Biochemist: The target is an OmpR/PhoB-type domain-containing protein from Enterobacterales.

Target sequence: MPTEVYGFIINGCVIFNVEKRKLICYQDESADMAFSIKIVSLNDTQSRLLSFLLRNRGDDFIDKENIMESVWDDFGLSSSSQRLWQSVNDLRKKLFVVGVKNDIIINVHGAGYKIDDSQVLSLYAY

Starting minibinder: NKKKQEITINLPELGIKLRLIVEEEKISKDLPVVNATLVLEKGGKLSEDEIKKFGKLSKAAVEAMKKNWDLLDKDPKAFIKAIKKKLAEVDLN

Co-folded model of the target and the binder:
């Protein structure tokens, strides 16, 4: 495969590495002469879910049926709206802990989810 | 539940101490959060030359931490060793 999305940058400061399933935040506090790295690990399903949402972030919303198919059904796992809701909630918690202070995953009631496209950049590897 | 490792790296030519603090904290039962903080400490006011040298060290330390991030949660001692090695290579002149 020529070019694949390797990961994403969120809010200019949090990196999602898809292959390694890690959220990484770098913080530089020049006034305090301090620099920190925080790492939060995702499981396979959480990494696929976040990757799918971020890859499709430009759409008006991301249809929940498509999410359940791509993240669970295509991998031989059972899906449901409740499982999706719980996985999104778990992702929100991990994103907050790593440093994403705003909620980038927005509910579109009855339909799916939306991503704030202005806060995310794709990273490509050859 | 927290686990903490801390090491101080002295750069006596500049009167600078680097404190590297590595912490692991569980936010759930199965997947911990790992945090590494590098604090650069210098007493007193810095001369213009010392500000330049401090900038080079800070940049090198940050670059080394970023390049070796995947070691941080797997082998914190190797992470620390990689940072020390990179800092020793910095040309301050």
């Amino acid at each position: 495969m020529p070019t694949e999305v390797y990961g994403f940058i969120i809010n200019g400061c949090v990196i999602f590495n898809v292959e390694k399933r890690k959220l990484i935040c770098y913080q530089d506090e020049s006034a305090d002469m301090a620099f920190s790295i925080k790492i939060v690990s995702l499981n396979d399903t959480q990494s696929r879910l976040l990757s799918f949402l971020l890859r499709n972030r430009g759409d008006d919303f991301i249809d929940k049926e498509n999410i359940m198919e791509s993240v669970w059904d295509d991998f031989g796992l059972s899906s449901s709206s409740q499982r999706l809701w719980q996985s999104v909630n778990d992702l929100r918690k991990k994103l907050f802990v790593v440093g994403v202070k705003n909620d980038i995953i927005i509910n579109v009631h009855g339909a799916g989810y939306k991503i704030d496209d202005s806060q995310v950049l794709s990273l490509y590897a050859y | 539940n927290k686990k903490k490792q801390e090491i101080t790296i002295n750069l006596p030519e500049l009167g600078i101490k680097l404190r590297l603090i590595v912490e692991e904290e569980k936010i759930s039962k199965d997947l911990p959060v790992v945090n590494a903080t590098l604090v650069l400490e210098k007493g007193g006011k810095l001369s213009e030359d010392e500000i330049k040298k401090f900038g080079k060290l800070s940049k090198a330390a940050v670059e080394a931490m970023k390049k070796n991030w995947d070691l941080l949660d797997k082998d914190p001692k190797a992470f620390i060793k990689a940072i020390k090695k990179k800092l020793a290579e910095v040309d301050l002149n």

Structural biologist: All the structures here are computed, so every effect on binding is a prediction rather than a measurement.

Biochemist: What does K66->Y do in the binder's first helix?

Structural biologist: It is predicted to diminish binding. K66 lies against the target's Y26 and F35, where its flexible chain may fit better than a rigid ring. The variant has no reliable pose, so tyrosine's contacts are unknown.

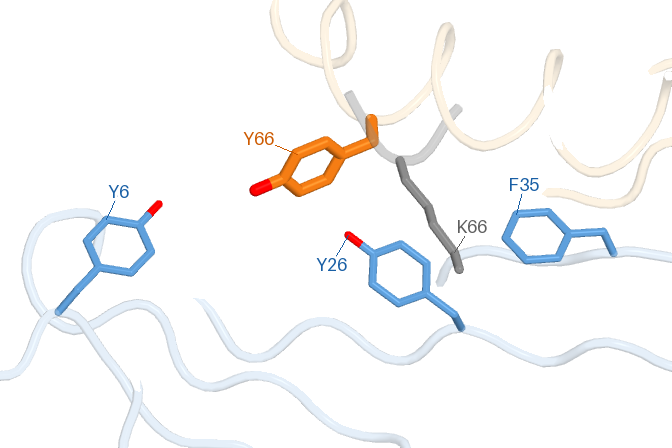
K66->Y overlaid on the earlier pose near target Y6, Y26 and F35, with the old side chain gray, the new one orange and target residues blue. Throughout, dashed lines are the polar contacts of just the one model drawn; the text goes by what most predictions agree on, which may be fewer bonds.

Biochemist: And D73->Q, in the same helix?

Structural biologist: Computed binding goes down. D73 forms a salt bridge with the target's K22, which neutral glutamine cannot keep. That is a plausible cause, though the variant's placement is uncertain.

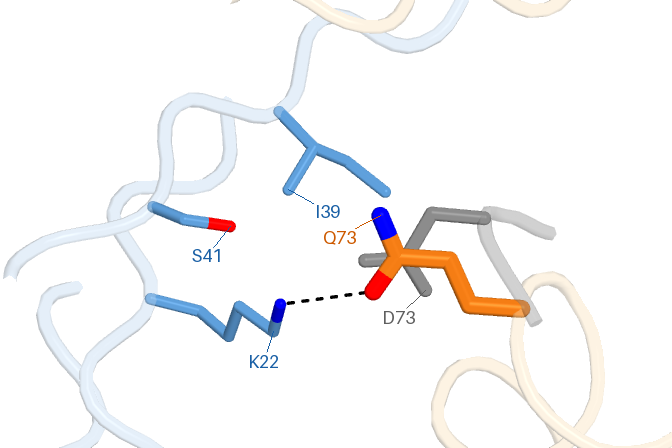
D73->Q beside target K22, I39 and S41.

Biochemist: How does I27->R fare in the second strand?

Structural biologist: Predicted affinity is lower. I27 touches the target's V97, a hydrophobic partner that probably suits a charged arginine poorly. No dependable pose emerges to confirm this.

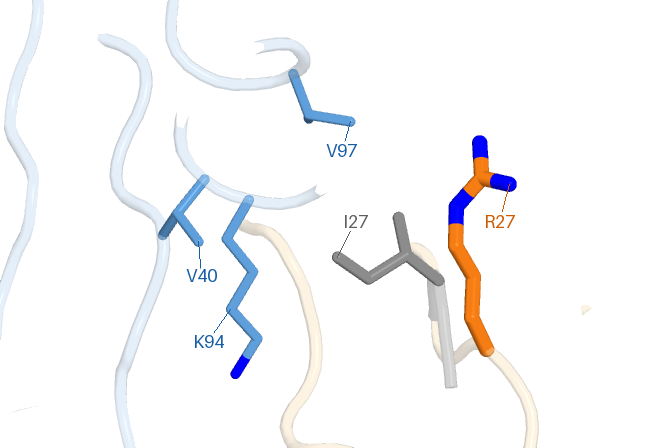
I27->R near target V40, K94 and V97.

Biochemist: What about V34->E in the third strand?

Structural biologist: The modelled interface deteriorates. V34 makes a backbone hydrogen bond with the target's I39, part of the pairing between binder and target strands. Glutamate has the same backbone groups but favors strands less than valine, so it may loosen that pairing. How the variant sits is unclear.

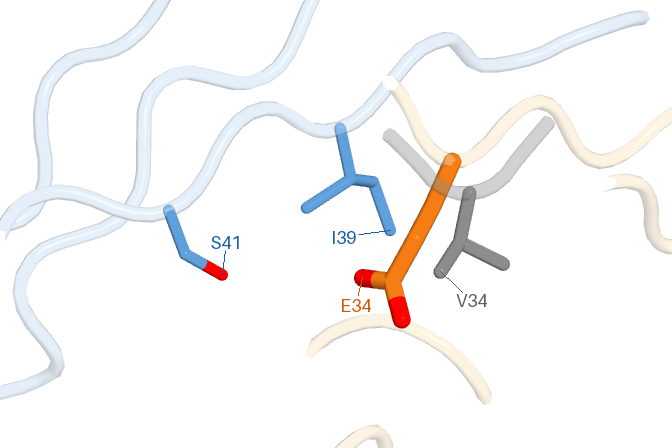
V34->E beside target I39 and S41.

Biochemist: Back in the helix, L72->Y?

Structural biologist: Computed binding drops. L72 nestles against the target's I37 and I39, a natural match of aliphatic side chains. Tyrosine may be too bulky or polar there, although the model cannot place this variant with confidence.

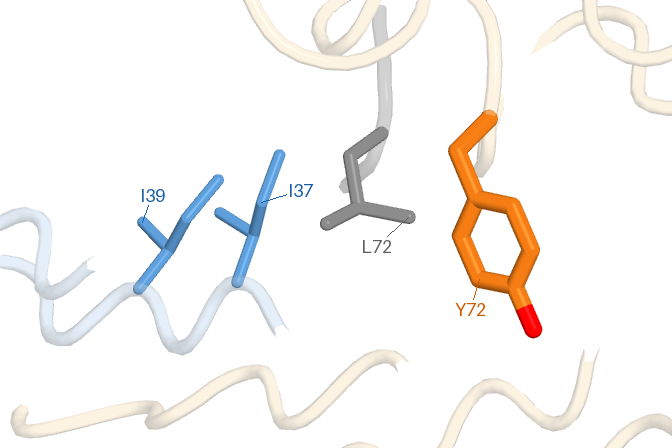
L72->Y overlaid on the earlier pose, with target I37 and I39.

Biochemist: What happens with A36->Q?

Structural biologist: Predicted affinity is much lower. A36, in the middle of the third strand, pairs through its backbone with the target's I37. The variant lacks a trustworthy pose, but I suspect there is little room for more than alanine's methyl group.

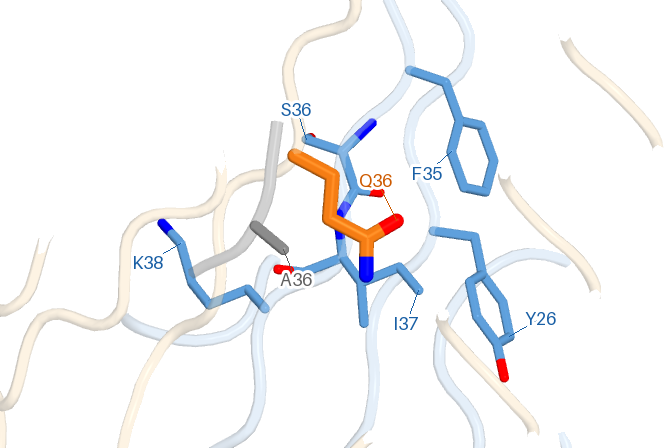
A36->Q overlaid on the earlier pose, with target Y26, F35, S36, I37 and K38.

Biochemist: And I27->L?

Structural biologist: This edit is predicted to diminish binding, again without a settled pose. Leucine is hydrophobic enough for the target's V97, so charge cannot explain both results at this position. Isoleucine's shape, or its preference for strands, may be what counts.

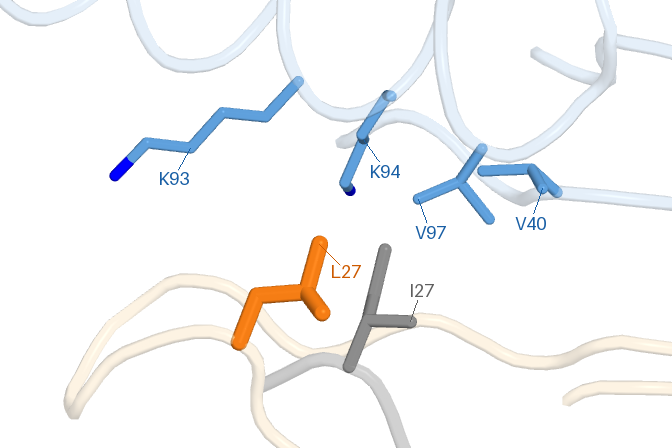
I27->L near target V40, K93, K94 and V97.

Biochemist: How about L38->T in the third strand?

Structural biologist: The modelled interface deteriorates sharply. L38 shares a backbone hydrogen bond with the target's F35. Threonine is comfortable in strands, so the loss of leucine's hydrophobic bulk seems the likelier cause. The new geometry is too uncertain to check.

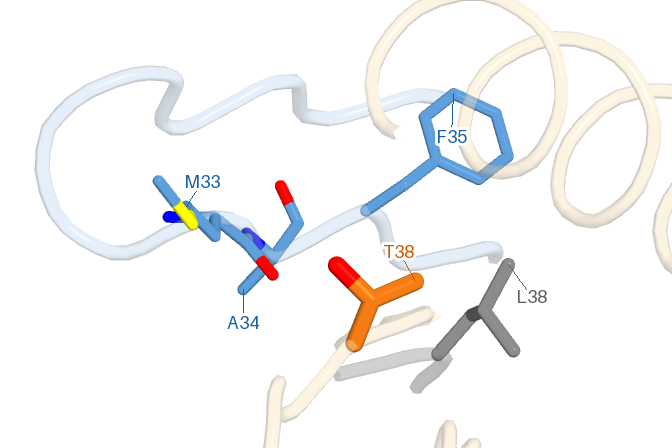
L38->T overlaid on the earlier pose, with target M33, A34 and F35.

Biochemist: What does V33->K do on that strand?

Structural biologist: Computed binding goes down steeply. V33 fits against the target's K38, V40 and V97. Lysine would bring a positive charge to a largely nonpolar patch beside another lysine. That is an inference, since no convincing pose is found, and the starting design remains the baseline.

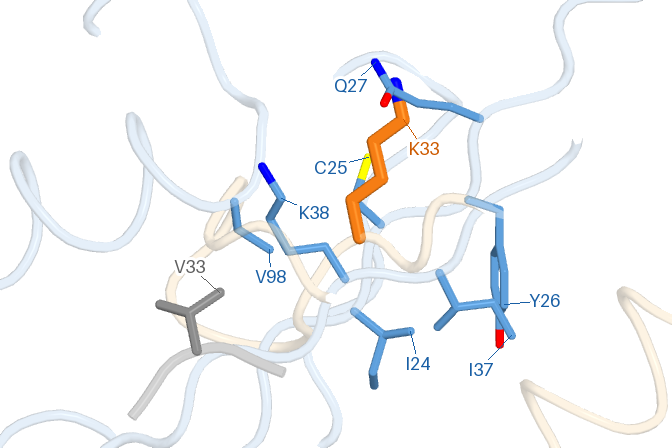
V33->K overlaid on the earlier pose, with target I24, C25, Y26, Q27, I37, K38 and V98.

Biochemist: And N35->S, on the same strand?

Structural biologist: The modelled interface improves greatly, and this becomes the baseline. N35 only grazes the target's S36, I37 and K38, whereas serine settles against K38. Elsewhere, binder L40 gains contact with target M33, and binder L31 meets target V97 as I27 leaves it. The smaller side chain may let the paired strands seat more snugly.

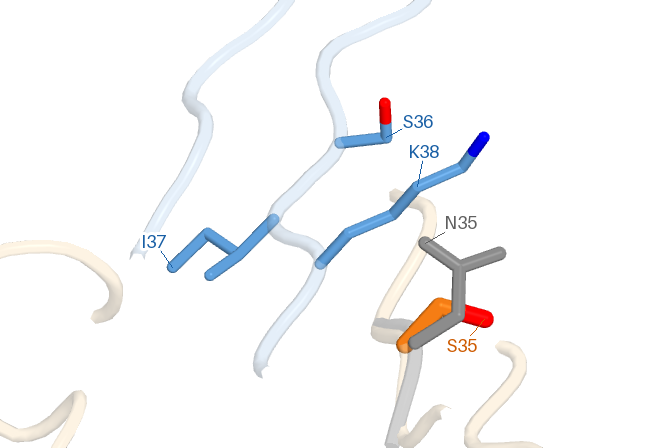
N35->S beside target S36, I37 and K38.

Biochemist: With S35 in place, what does W69->K do?

Structural biologist: Predicted affinity is lower than the baseline's. From the helix, W69 spans the target's N17, K20, K22 and I24, while lysine reaches only I24 and Y26. Binder L31 also loses target V97. A like-charge pairing of binder K74 with target K20 disappears, but that apparently cannot make up for losing the broad ring.

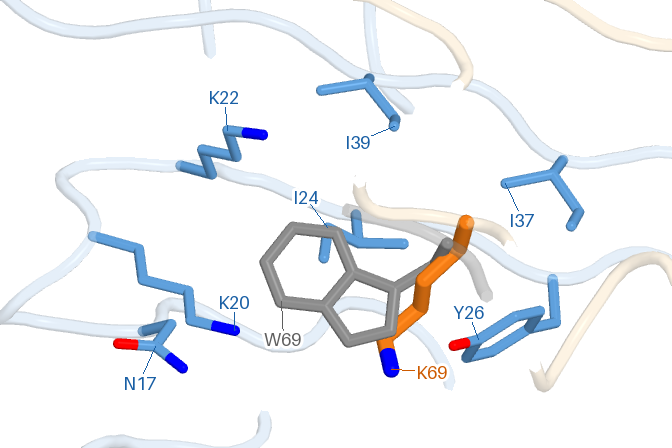
W69->K among target N17, K20, K22, I24, Y26, I37 and I39.

Biochemist: What about P32->F, near the start of the third strand?

Structural biologist: It is predicted to boost binding, and joins S35 in the baseline. Proline only brushes the target's I39 and V40, and phenylalanine does little more, also skimming S41. The gains are next door: binder D30 forms a backbone hydrogen bond to target K94, and binder L31 contacts target V40, although binder D73 loses its touch on target I39. Removing proline's backbone constraint may help this stretch settle.

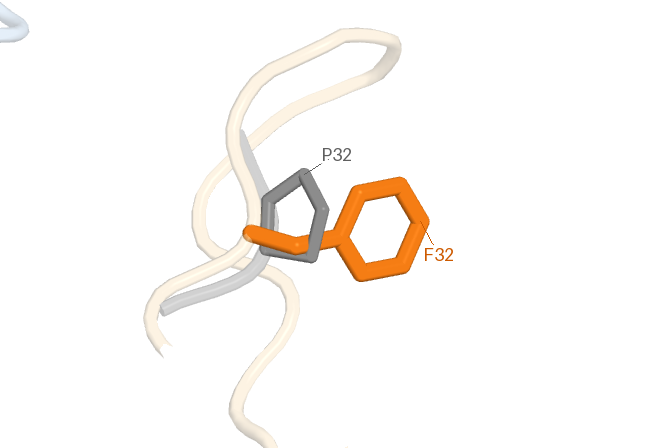
P32->F, with no target residue close enough to be drawn.

Biochemist: How does A36->W fare on that baseline?

Structural biologist: Computed binding falls a long way. The backbone bond to the target's I37 survives, but binder S35, K66 and W69 lose their contacts with target K38, F35 and K20, respectively. Together with the glutamine result, this suggests that larger side chains here disturb the surrounding fit.

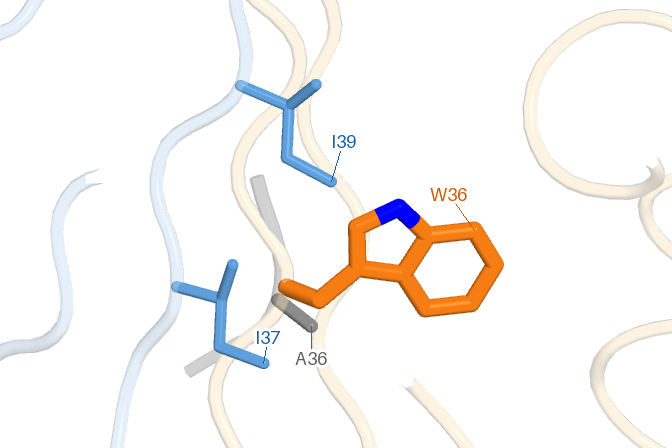
A36->W beside target I37 and I39.

Biochemist: And V39->L, farther along the strand?

Structural biologist: Predicted affinity is essentially unchanged. V39 makes only glancing contact with the target's M33 and A34, and the longer leucine rests on A34. That extra contact seems to add little, and the baseline keeps valine.

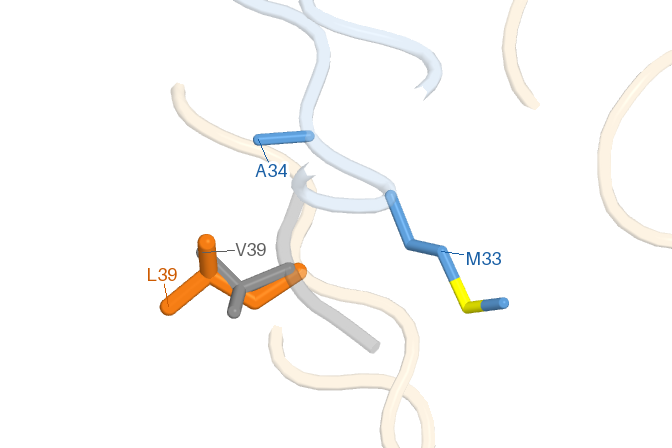
V39->L beside target M33 and A34.

Biochemist: What does L40->N do?

Structural biologist: The modelled interface deteriorates markedly. L40 holds the target's M33 through both a backbone hydrogen bond and hydrophobic packing. Asparagine loses both and scarcely reaches the target's D32 and M33. A nonpolar side chain probably helps anchor this end of the strand.

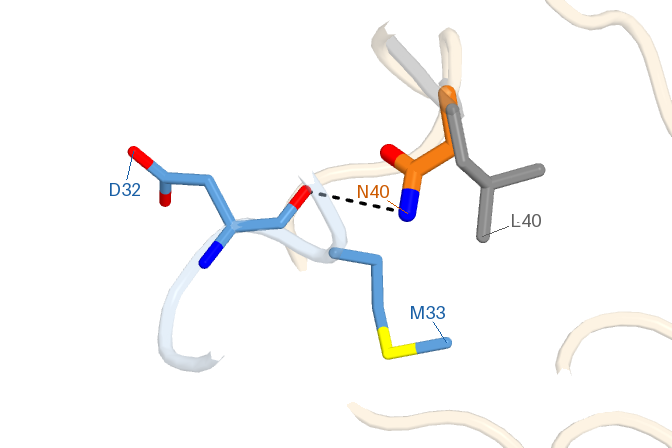
L40->N near target D32 and M33.

Biochemist: And D70->W in the helix?

Structural biologist: Computed binding stays about level, so the baseline stands. D70 touches the target's K20 and forms a salt bridge with it, while tryptophan finds no lasting partner. The contacts do not explain why that loss costs so little.

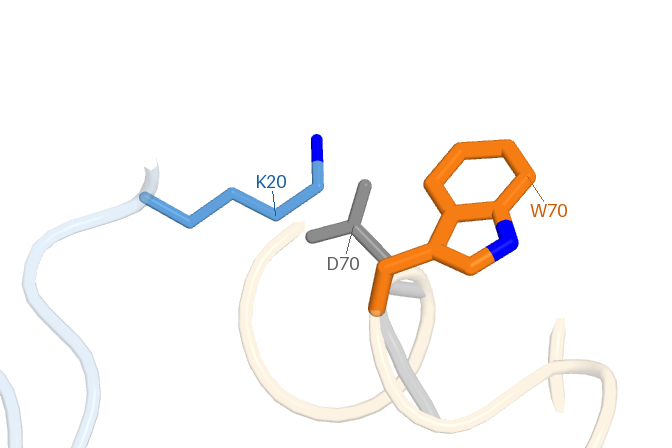
D70->W near target K20.

Biochemist: Which design comes out best overall?

Structural biologist: The one carrying P32->F/N35->S. Its predicted affinity is much higher than the starting design's, and its interface is modelled with confidence.

Final sequence: NKKKQEITINLPELGIKLRLIVEEEKISKDLFVVSATLVLEKGGKLSEDEIKKFGKLSKAAVEAMKKNWDLLDKDPKAFIKAIKKKLAEVDLN

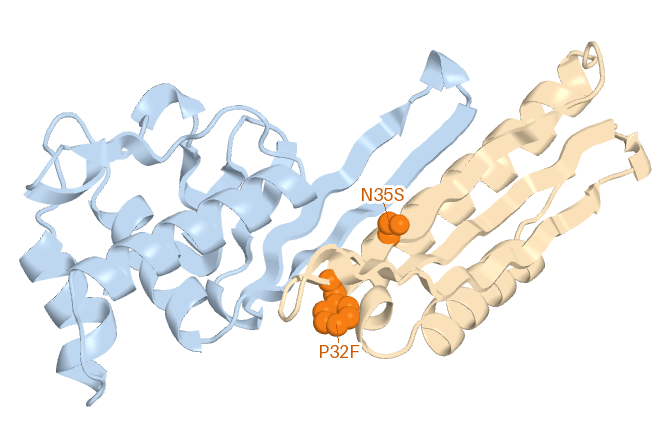
The final complex, with the target pale blue, the binder pale orange and the side chains that differ from the start as orange spheres.

Biochemist: So what does this target want from a binder?

Structural biologist: The predictions favor a strand that pairs through binder positions 34, 36, 38 and 40 with the target's I39, I37, F35 and M33. They prefer valine at 33 and 34, tiny alanine at 36, and hydrophobic leucine at 38 and 40. Serine suits 35 better than asparagine, and phenylalanine suits 32 better than proline, perhaps by freeing the neighboring backbone. In the adjacent strand, isoleucine is preferred at 27, though that is tested only in the starting design.

On the helix, they favor lysine at 66 against target Y26 and F35, a broad tryptophan at 69 over target K20, K22 and I24, leucine at 72 on target I37 and I39, and an acid at 73 facing target K22. Binder positions 39 and 70 tolerate the edits tried.

The models argue against bulk at 36, charge at 33 or 34, polar replacements at 38 or 40, and tyrosine at 66 or 72. Several of these warnings come from variants with uncertain poses, so the reasons behind them remain tentative.